# Side-chain swaps in a minibinder against a DUF1508 protein

A loop tryptophan was the most distinctive residue of the site on this target, a DUF1508 domain-containing protein from Bacteroidota. The binder was a 65-residue minibinder. All structures were predicted, and every binding outcome was computed from their interfaces rather than measured.

Target sequence: MKKPTYTIIEHEDGFNLRLLNENDELILGSTNYTTFKECEKFLATLKVHMCFQTNFCRTKNAKGKFGFEIRTCWDDLIAISNQYETRNEREEAMLEAFDSNKKAVFIYGKHPIQKPISLMHCA

Starting binder: QSAAELLREFEEYAEENGVSPEVVRYFLSMASGSTAGLRLAFEIVRRSLERERQGRRWNPDDDDD

Predicted structure:
């Protein structure tokens, strides 16, 4: 049985947390942290905030797409959702994020391996 | 103030305010290893619960009415 996952992704300017659903699709990503240790410690803080609906802040971008942010109880931005075409999709994603936060397991460095689409490629 | 006293204080607060089991679990995960972590986690829970009860978030969808 596959579960949602929190993972830490290293990139050029640091590290961030990502919450993935059961299909490994992105639900939300945190702000960036300079070190892995800061990012790792932040997971518990993010999960506590995500237990409260008041910390899920609905957004609508300039293109009219729907999303949400996670903000601290001091209104600091800590995570940003994917963007959705309809209001209903955003509302479903907020519920998915809330529920996934409860179930998620941590997997460090979860990166999909991508290969060229070619049937002539052999090991 | 000791970590044990903070934990007892949080447990009383959680009982009085109906804090859900998942919040308690995450509080404990933040609390690992430091009194400062316990205080921060408690403040996050307290402030978030108070704001949730007040219902003060602006919703951009409200402008579509």
């Amino acid at each position: 049985m596959k579960k949602p996952t929190y993972t830490i992704i290293e990139h050029e300017d640091g590290f961030n947390l990502r919450l993935l659903n059961e299909n490994d699709e992105l639900i939300l990503g945190s702000t960036n942290y300079t070190t892995f240790k800061e990012c790792e410690k932040f997971l518990a803080t993010l999960k506590v905030h995500m237990c409260f609906q008041t910390n899920f802040c609905r957004t609508k971008n300039a293109k009219g797409k729907f999303g949400f942010e996670i903000r601290t109880c001091w209104d600091d931005l800590i995570a940003i959702s994917n963007q959705y075409e309809t209001r209903n999709e955003r509302e479903e994603a907020m519920l998915e994020a809330f529920d996934s936060n409860k179930k998620a397991v941590f997997i460090y460095g979860k990166h999909p391996i991508q290969k060229p689409i070619s049937l002539m490629h052999c090991a | 103030q000791s970590a044990a006293e903070l934990l007892r204080e949080f447990e009383e607060y959680a009982e009085e305010n109906g804090v859900s089991p998942e919040v308690v679990r995450y509080f404990l995960s933040m609390a690992s290893g430091s009194t400062a972590g316990l205080r921060l986690a408690f403040e996050i829970v307290r402030r978030s619960l108070e704001r949730e009860r007040q219902g003060r978030r602006w919703n951009p969808d409200d402008d579509d009415d």

Binder helix 3 lay against that tryptophan, target W74, and against target C73 and F52. Helix 2 covered the target helix around V48, and the binder's tail reached target R87 and R90. A script chose the swaps, making each variant from the reference, the best design so far.

## 1. P60G and D64Q

In the tail, P60 rested on target R58 and T59, and D64 formed a salt bridge with target R87. The swaps did essentially nothing to predicted binding. G60 only grazed target R58 and Q64 had no steady partner, but binder W58 and N59 picked up contacts, which may have compensated.

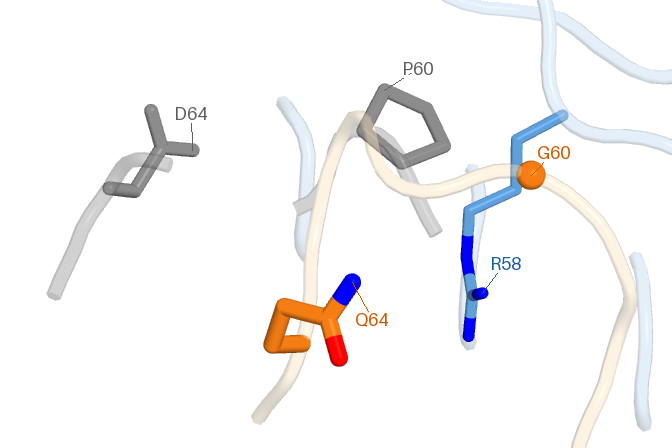
P60G and D64Q near target R58, with the old binder laid onto the new pose, old side chains in gray, new ones in orange and target residues in blue. The close-ups each come from a single predicted structure, whose polar contacts are dashed; the text counts only contacts that most of the models share.

## 2. E43M and I44R

On helix 3, E43 leaned on target W74, while I44 sat among target V48, H49, C73 and W74. For predicted binding, the pair was very harmful. The variant had no reliable placement on the target. Burying a charge in that largely hydrophobic pocket was a plausible cause, although E43M could have contributed.

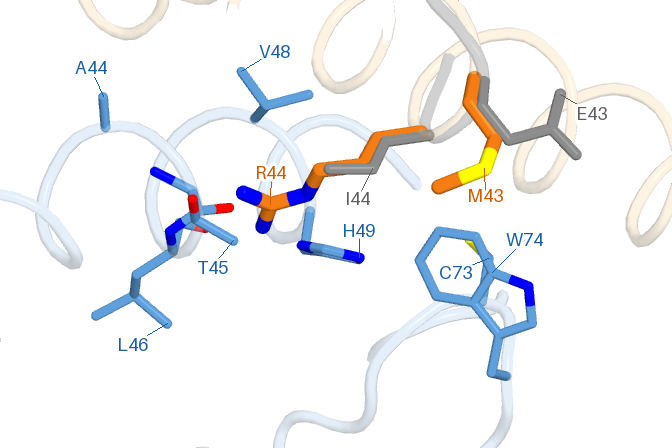
I44R and E43M laid onto the earlier pose, near target V48, H49, C73 and W74.

## 3. E22P and D64S

E22, on helix 2, brushed target K102, and D64 paired with target R87. The swaps left an about equally good binder in the prediction. Neither new residue held a steady contact, suggesting again that the D64 salt bridge was dispensable.

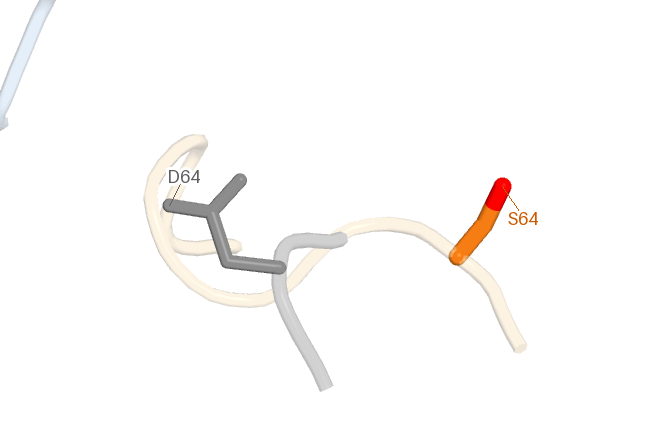
D64S, with the old binder laid onto the new pose and no target residue close enough to draw.

## 4. E43D and E52G

E43 touched target W74, and E52, further along helix 3, lay against target T54 and hydrogen-bonded to the backbone of target Q53. This variant reduced predicted binding. Both shorter residues only skimmed the target. Lost reach could explain it, as could glycine's tendency to loosen a helix.

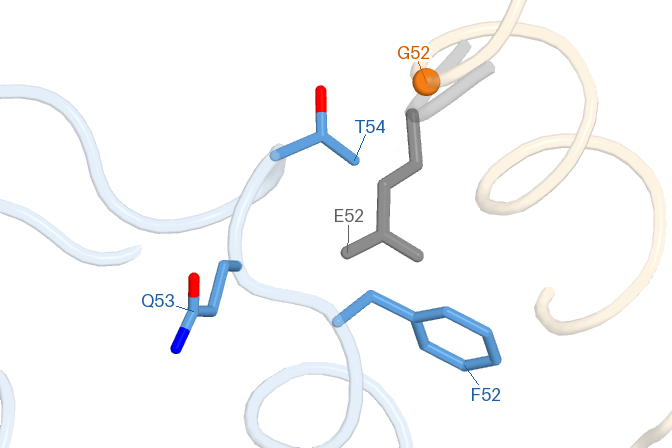
E52G beside target F52, Q53 and T54.

## 5. I44R and L49W

I44 filled the pocket between target V48 and W74, and L49, also on helix 3, rested on target F52. The combination was highly detrimental to modelled binding. No dependable pose emerged. Arginine at 44 was now common to two such results, though the bulky tryptophan may also have been hard to fit.

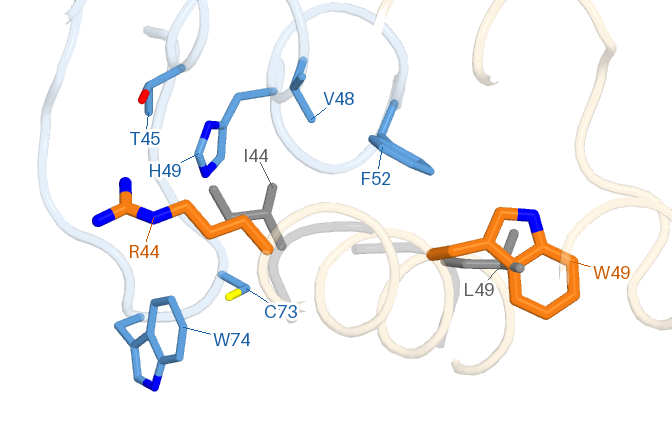
I44R and L49W with target V48, H49, F52, C73 and W74.

## 6. E22D and V45I

E22 made only glancing contact with target K102, and V45, on helix 3, touched target F52. These swaps produced a much stronger predicted binder, which became the reference. D22 formed a salt bridge with target K102, and I45 stayed on target F52 with an extra carbon to offer the ring. Better charge pairing, fuller packing or both could have been responsible.

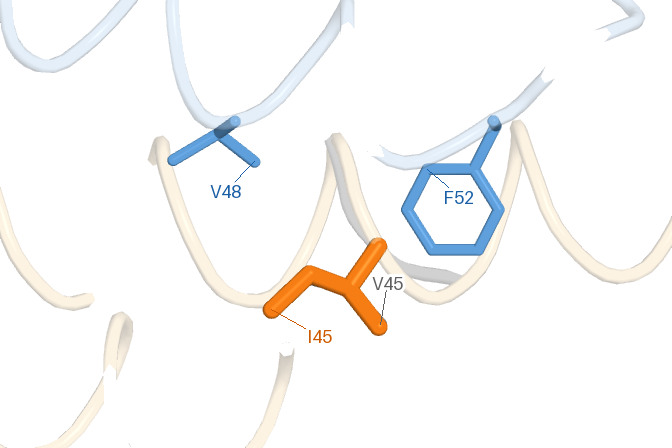
V45I beside target V48 and F52.

## 7. D22N and D61N

D22 paired with target K102, while tail residue D61 bridged to target R87 and R90, close to the like-charged target E91. Neutralizing both made essentially no difference to predicted binding. The salt bridges disappeared, the pose shifted, and binder W58 settled on target Q53, F56 and R58. That packing may have offset the losses, but neither charge appeared indispensable.

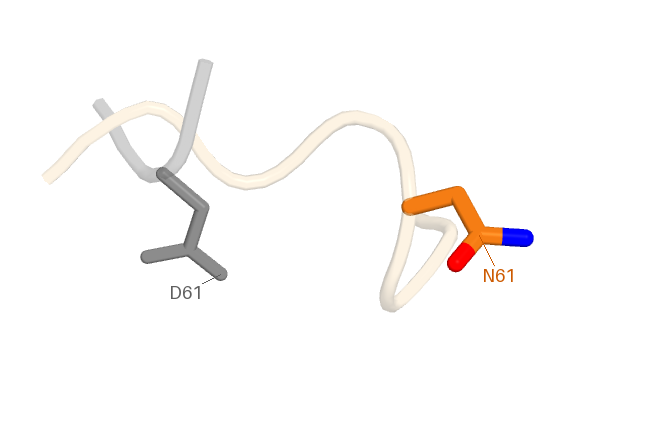
D61N, with the old binder laid onto the new pose and no target residue within drawing range.

## 8. V23L and R51D

V23, on helix 2, touched target C51 and F52. R51, on helix 3, lay against target C73, hydrogen-bonded to its backbone and formed a salt bridge with target D75. For computed binding, the swaps were severely damaging. The binder could not be placed with confidence. Aspartate facing target D75 would probably be repelled, though crowding by leucine remained possible.

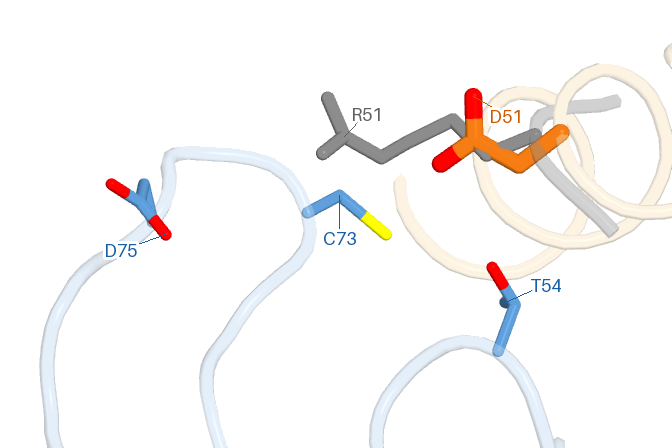
R51D near target T54, C73 and D75.

## 9. Y26S and R51F

Y26, on helix 2, covered target K47 and V48 and hydrogen-bonded to the backbone of target A44; R51 held target C73 and D75. The result was a far weaker predicted binder. S26 scarcely reached the target, and F51 lay on target T54 instead. Phenylalanine could supply neither arginine's hydrogen bond nor its charge, a likely cost that could not be separated from Y26S here.

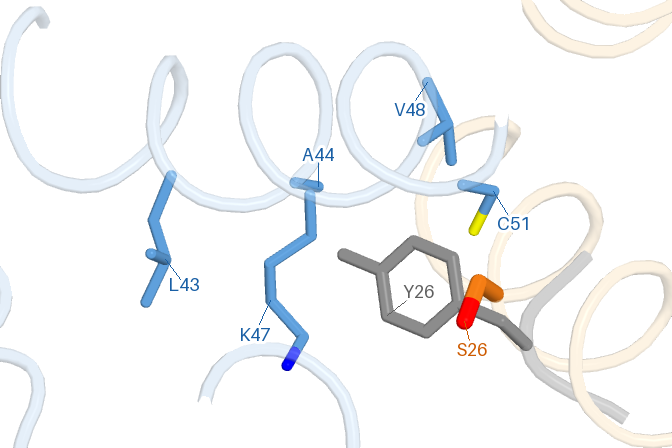
Y26S facing target A44, K47, V48 and C51.

## 10. R47L and L49F

R47, on helix 3, lay along target C73 and W74, and L49 met target F52. The variant sharply reduced predicted binding. Both new side chains kept the same partners, so the contacts did not explain the drop.

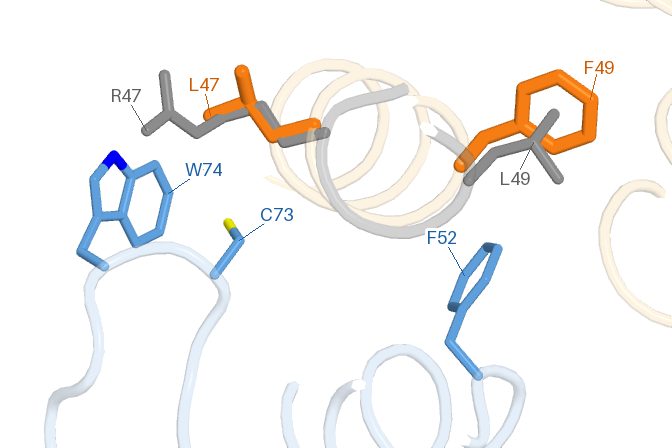
R47L and L49F against target F52, C73 and W74.

## 11. E52T and D61Q

E52 rested on target T54, and D61 paired with target R87 and R90. These swaps were very harmful to expected binding. T52 hardly touched target T54, Q61 found no steady partner, and the pose shifted, with binder R57 losing its backbone hydrogen bonds to the target. Since D61N had been tolerated, suspicion leaned toward threonine, whose branched side chain suits helices poorly.

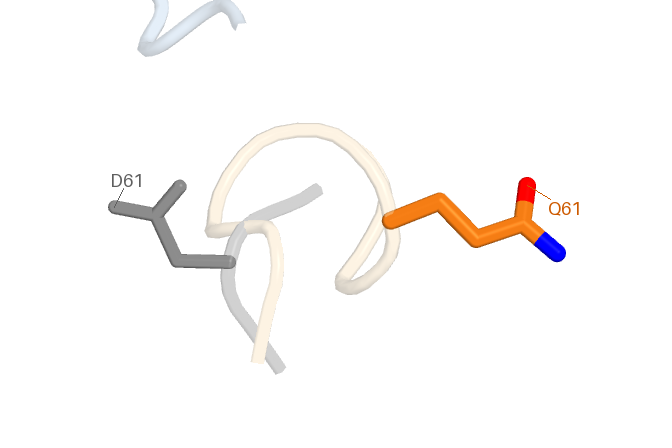
D61Q, with the old binder laid onto the new pose and no target residue near enough to show.

## 12. D22E and R51H

D22 paired with target K102, and R51 engaged target C73 and D75. The swaps left a weaker binder in the model. E22 kept the salt bridge, whereas H51 still touched target C73 but lost both polar interactions. This pointed toward a need for arginine's length and charge at 51, without clearing D22E.

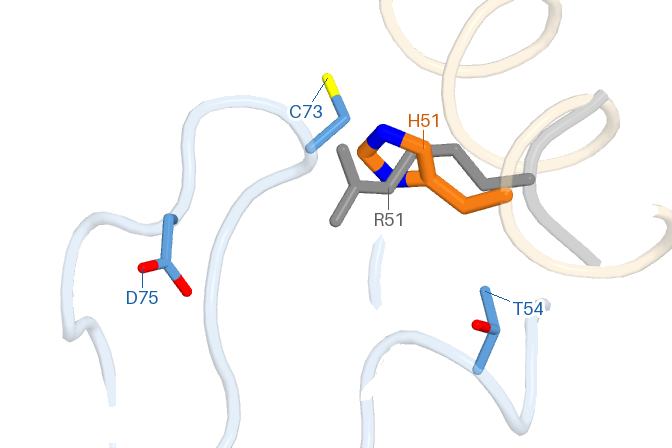
R51H beside target T54, C73 and D75.

## 13. Y26R and L49M

Y26 sat over target A44, K47 and V48, and L49 touched target F52. Predicted binding was essentially unchanged. R26 kept much of the packing and hydrogen-bonded to the backbone of target N101, perhaps balancing its closeness to the positive target K47. Flexible M49 stayed on target F52, apparently an adequate stand-in for leucine.

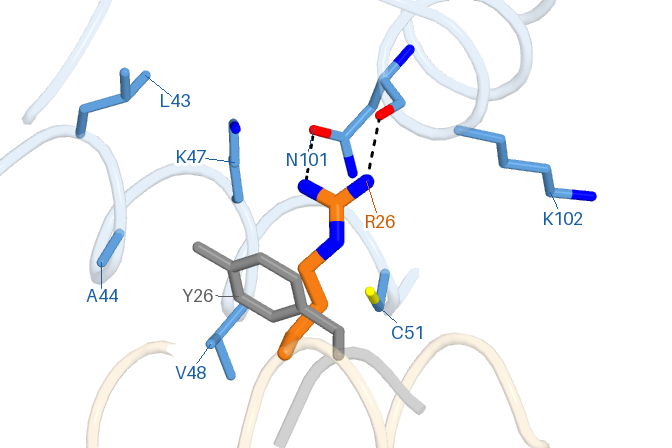
Y26R among target K47, V48, C51, N101 and K102.

## 14. Y26A and R57G

Y26 covered target K47 and V48. Tail residue R57 hydrogen-bonded to the backbones of target T54 and T72, touched target C57 and paired with target D75. For modelled binding, the swaps were inconsequential. A26 still met target V48, G57 made little contact, and the pose shifted. D61 lost its salt bridges, while binder M30 and W58 gained packing that may have compensated. The tolerance of alanine at 26 made R51F the likelier culprit in variant 9.

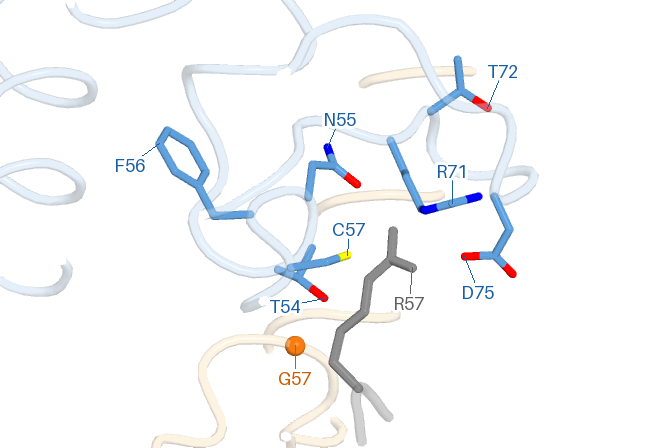
R57G near target T54, C57, T72 and D75.

## 15. I44L and E52M

I44 nestled among target V48, H49, C73 and W74, and E52 touched target T54. The pair gave a much weaker predicted binder. No trustworthy pose was found. Leucine is as hydrophobic as isoleucine, so the pocket may have required a particular shape, but methionine at 52 was also a candidate.

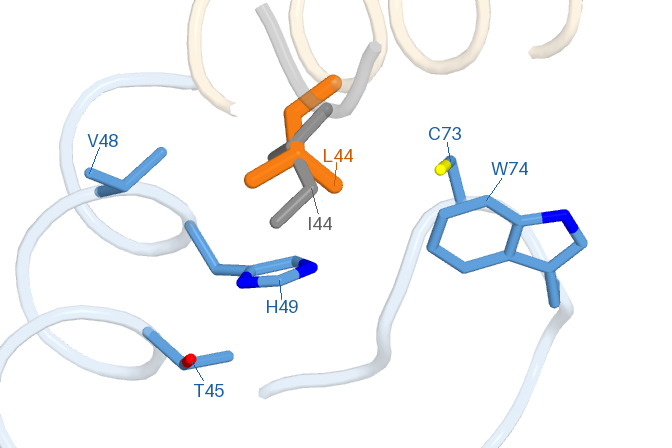
I44L among target T45, V48, H49, C73 and W74.

## 16. E43R and D63N

E43 leaned on target W74, while tail residue D63 had no steady contact. This variant improved predicted binding and became the reference. R43 stayed on target W74, and N63 remained free. Arginine can stack its charged end on a tryptophan ring, a plausible explanation, although both swaps also made the acidic binder less negative.

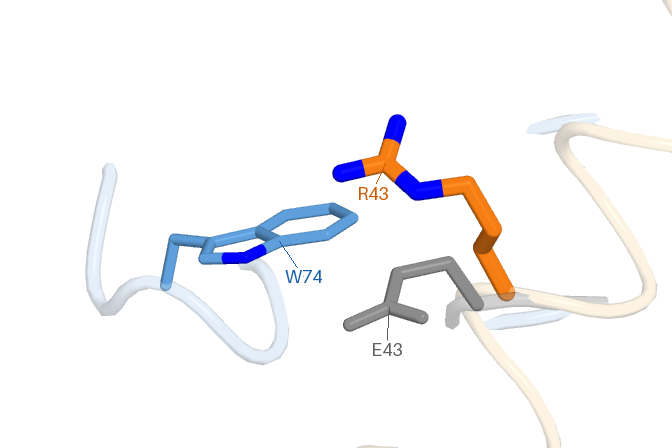
E43R against target W74.

## 17. S29E and E52D

S29, on helix 2, had no lasting partner, and E52 lay on target T54. For predicted binding, the swaps were about neutral. E29 formed a salt bridge with target K47 and D52 hydrogen-bonded to the backbone of target T54. However, binder D22, V23 and Y26 each lost an interaction, so gains and losses may have cancelled.

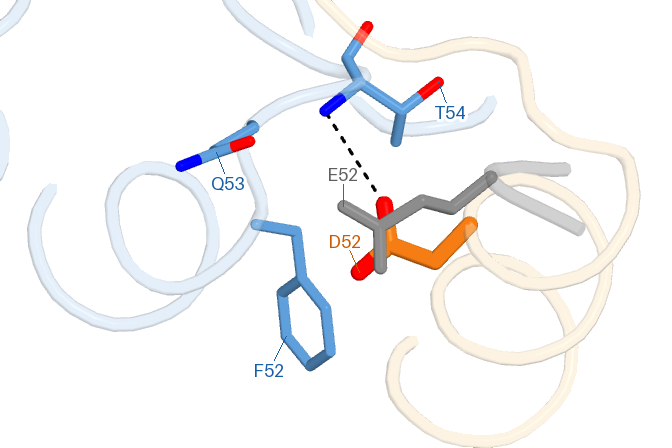
E52D beside target F52, Q53 and T54.

## 18. F27Y and R57G

F27, on helix 2, made no steady target contact, and R57 by now only brushed target T54. The swaps left a weaker predicted binder. Y27 stayed off the target and G57 grazed target Q53 and T54, so the contacts offered no clear reason. R57G had been tolerated in variant 14, but with a different accompanying swap and reference.

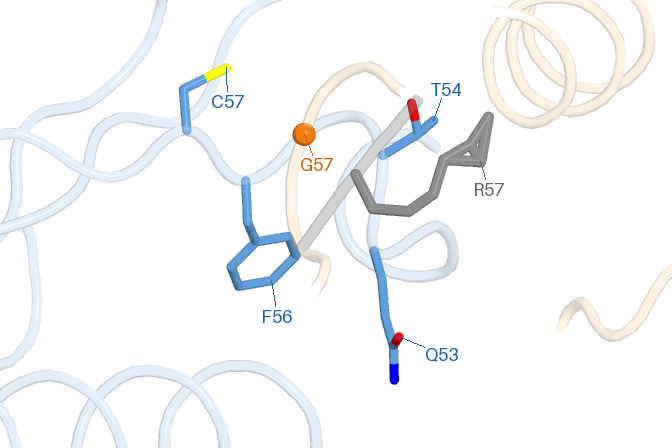
R57G near target Q53, T54, F56 and C57.

## The best design

Variant 16 was best overall, carrying E22D, V45I, E43R and D63N. Its modelled interface was confident, and its predicted binding was far better than the starting design's.

Final binder: QSAAELLREFEEYAEENGVSPDVVRYFLSMASGSTAGLRLAFRIIRRSLERERQGRRWNPDDNDD

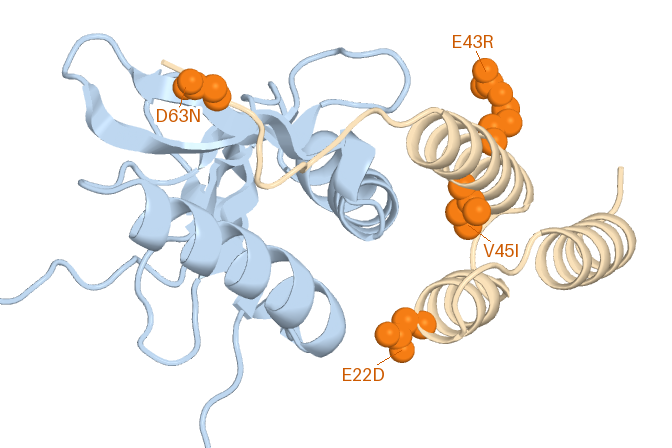
The final complex, with the target pale blue, the binder pale orange and side chains that differ from the start as orange spheres.

## What the target wants

The predictions favored an interface carried by helix 3, with isoleucine at 44 in the pocket of target V48, H49, C73 and W74, and arginine at 51 reaching target C73 and D75. Every variant replacing either fared worse, although each carried a second swap. Arginines at 43 and 47 suited target W74. Around target F52, the favored binder residues were aliphatic: valine at 23, isoleucine at 45, and leucine or methionine at 49. Position 52 did best with an acidic side chain beside target T54.

At the edges, aspartate at 22 paired with target K102 but did not seem essential. Position 26 tolerated arginine or alanine, and the tail's salt bridges could be lost without a predicted penalty. The predictions argued against a charge or even leucine at 44, against aspartate, phenylalanine or histidine at 51, and more tentatively against leucine at 47, aromatic rings at 49 and uncharged residues at 52.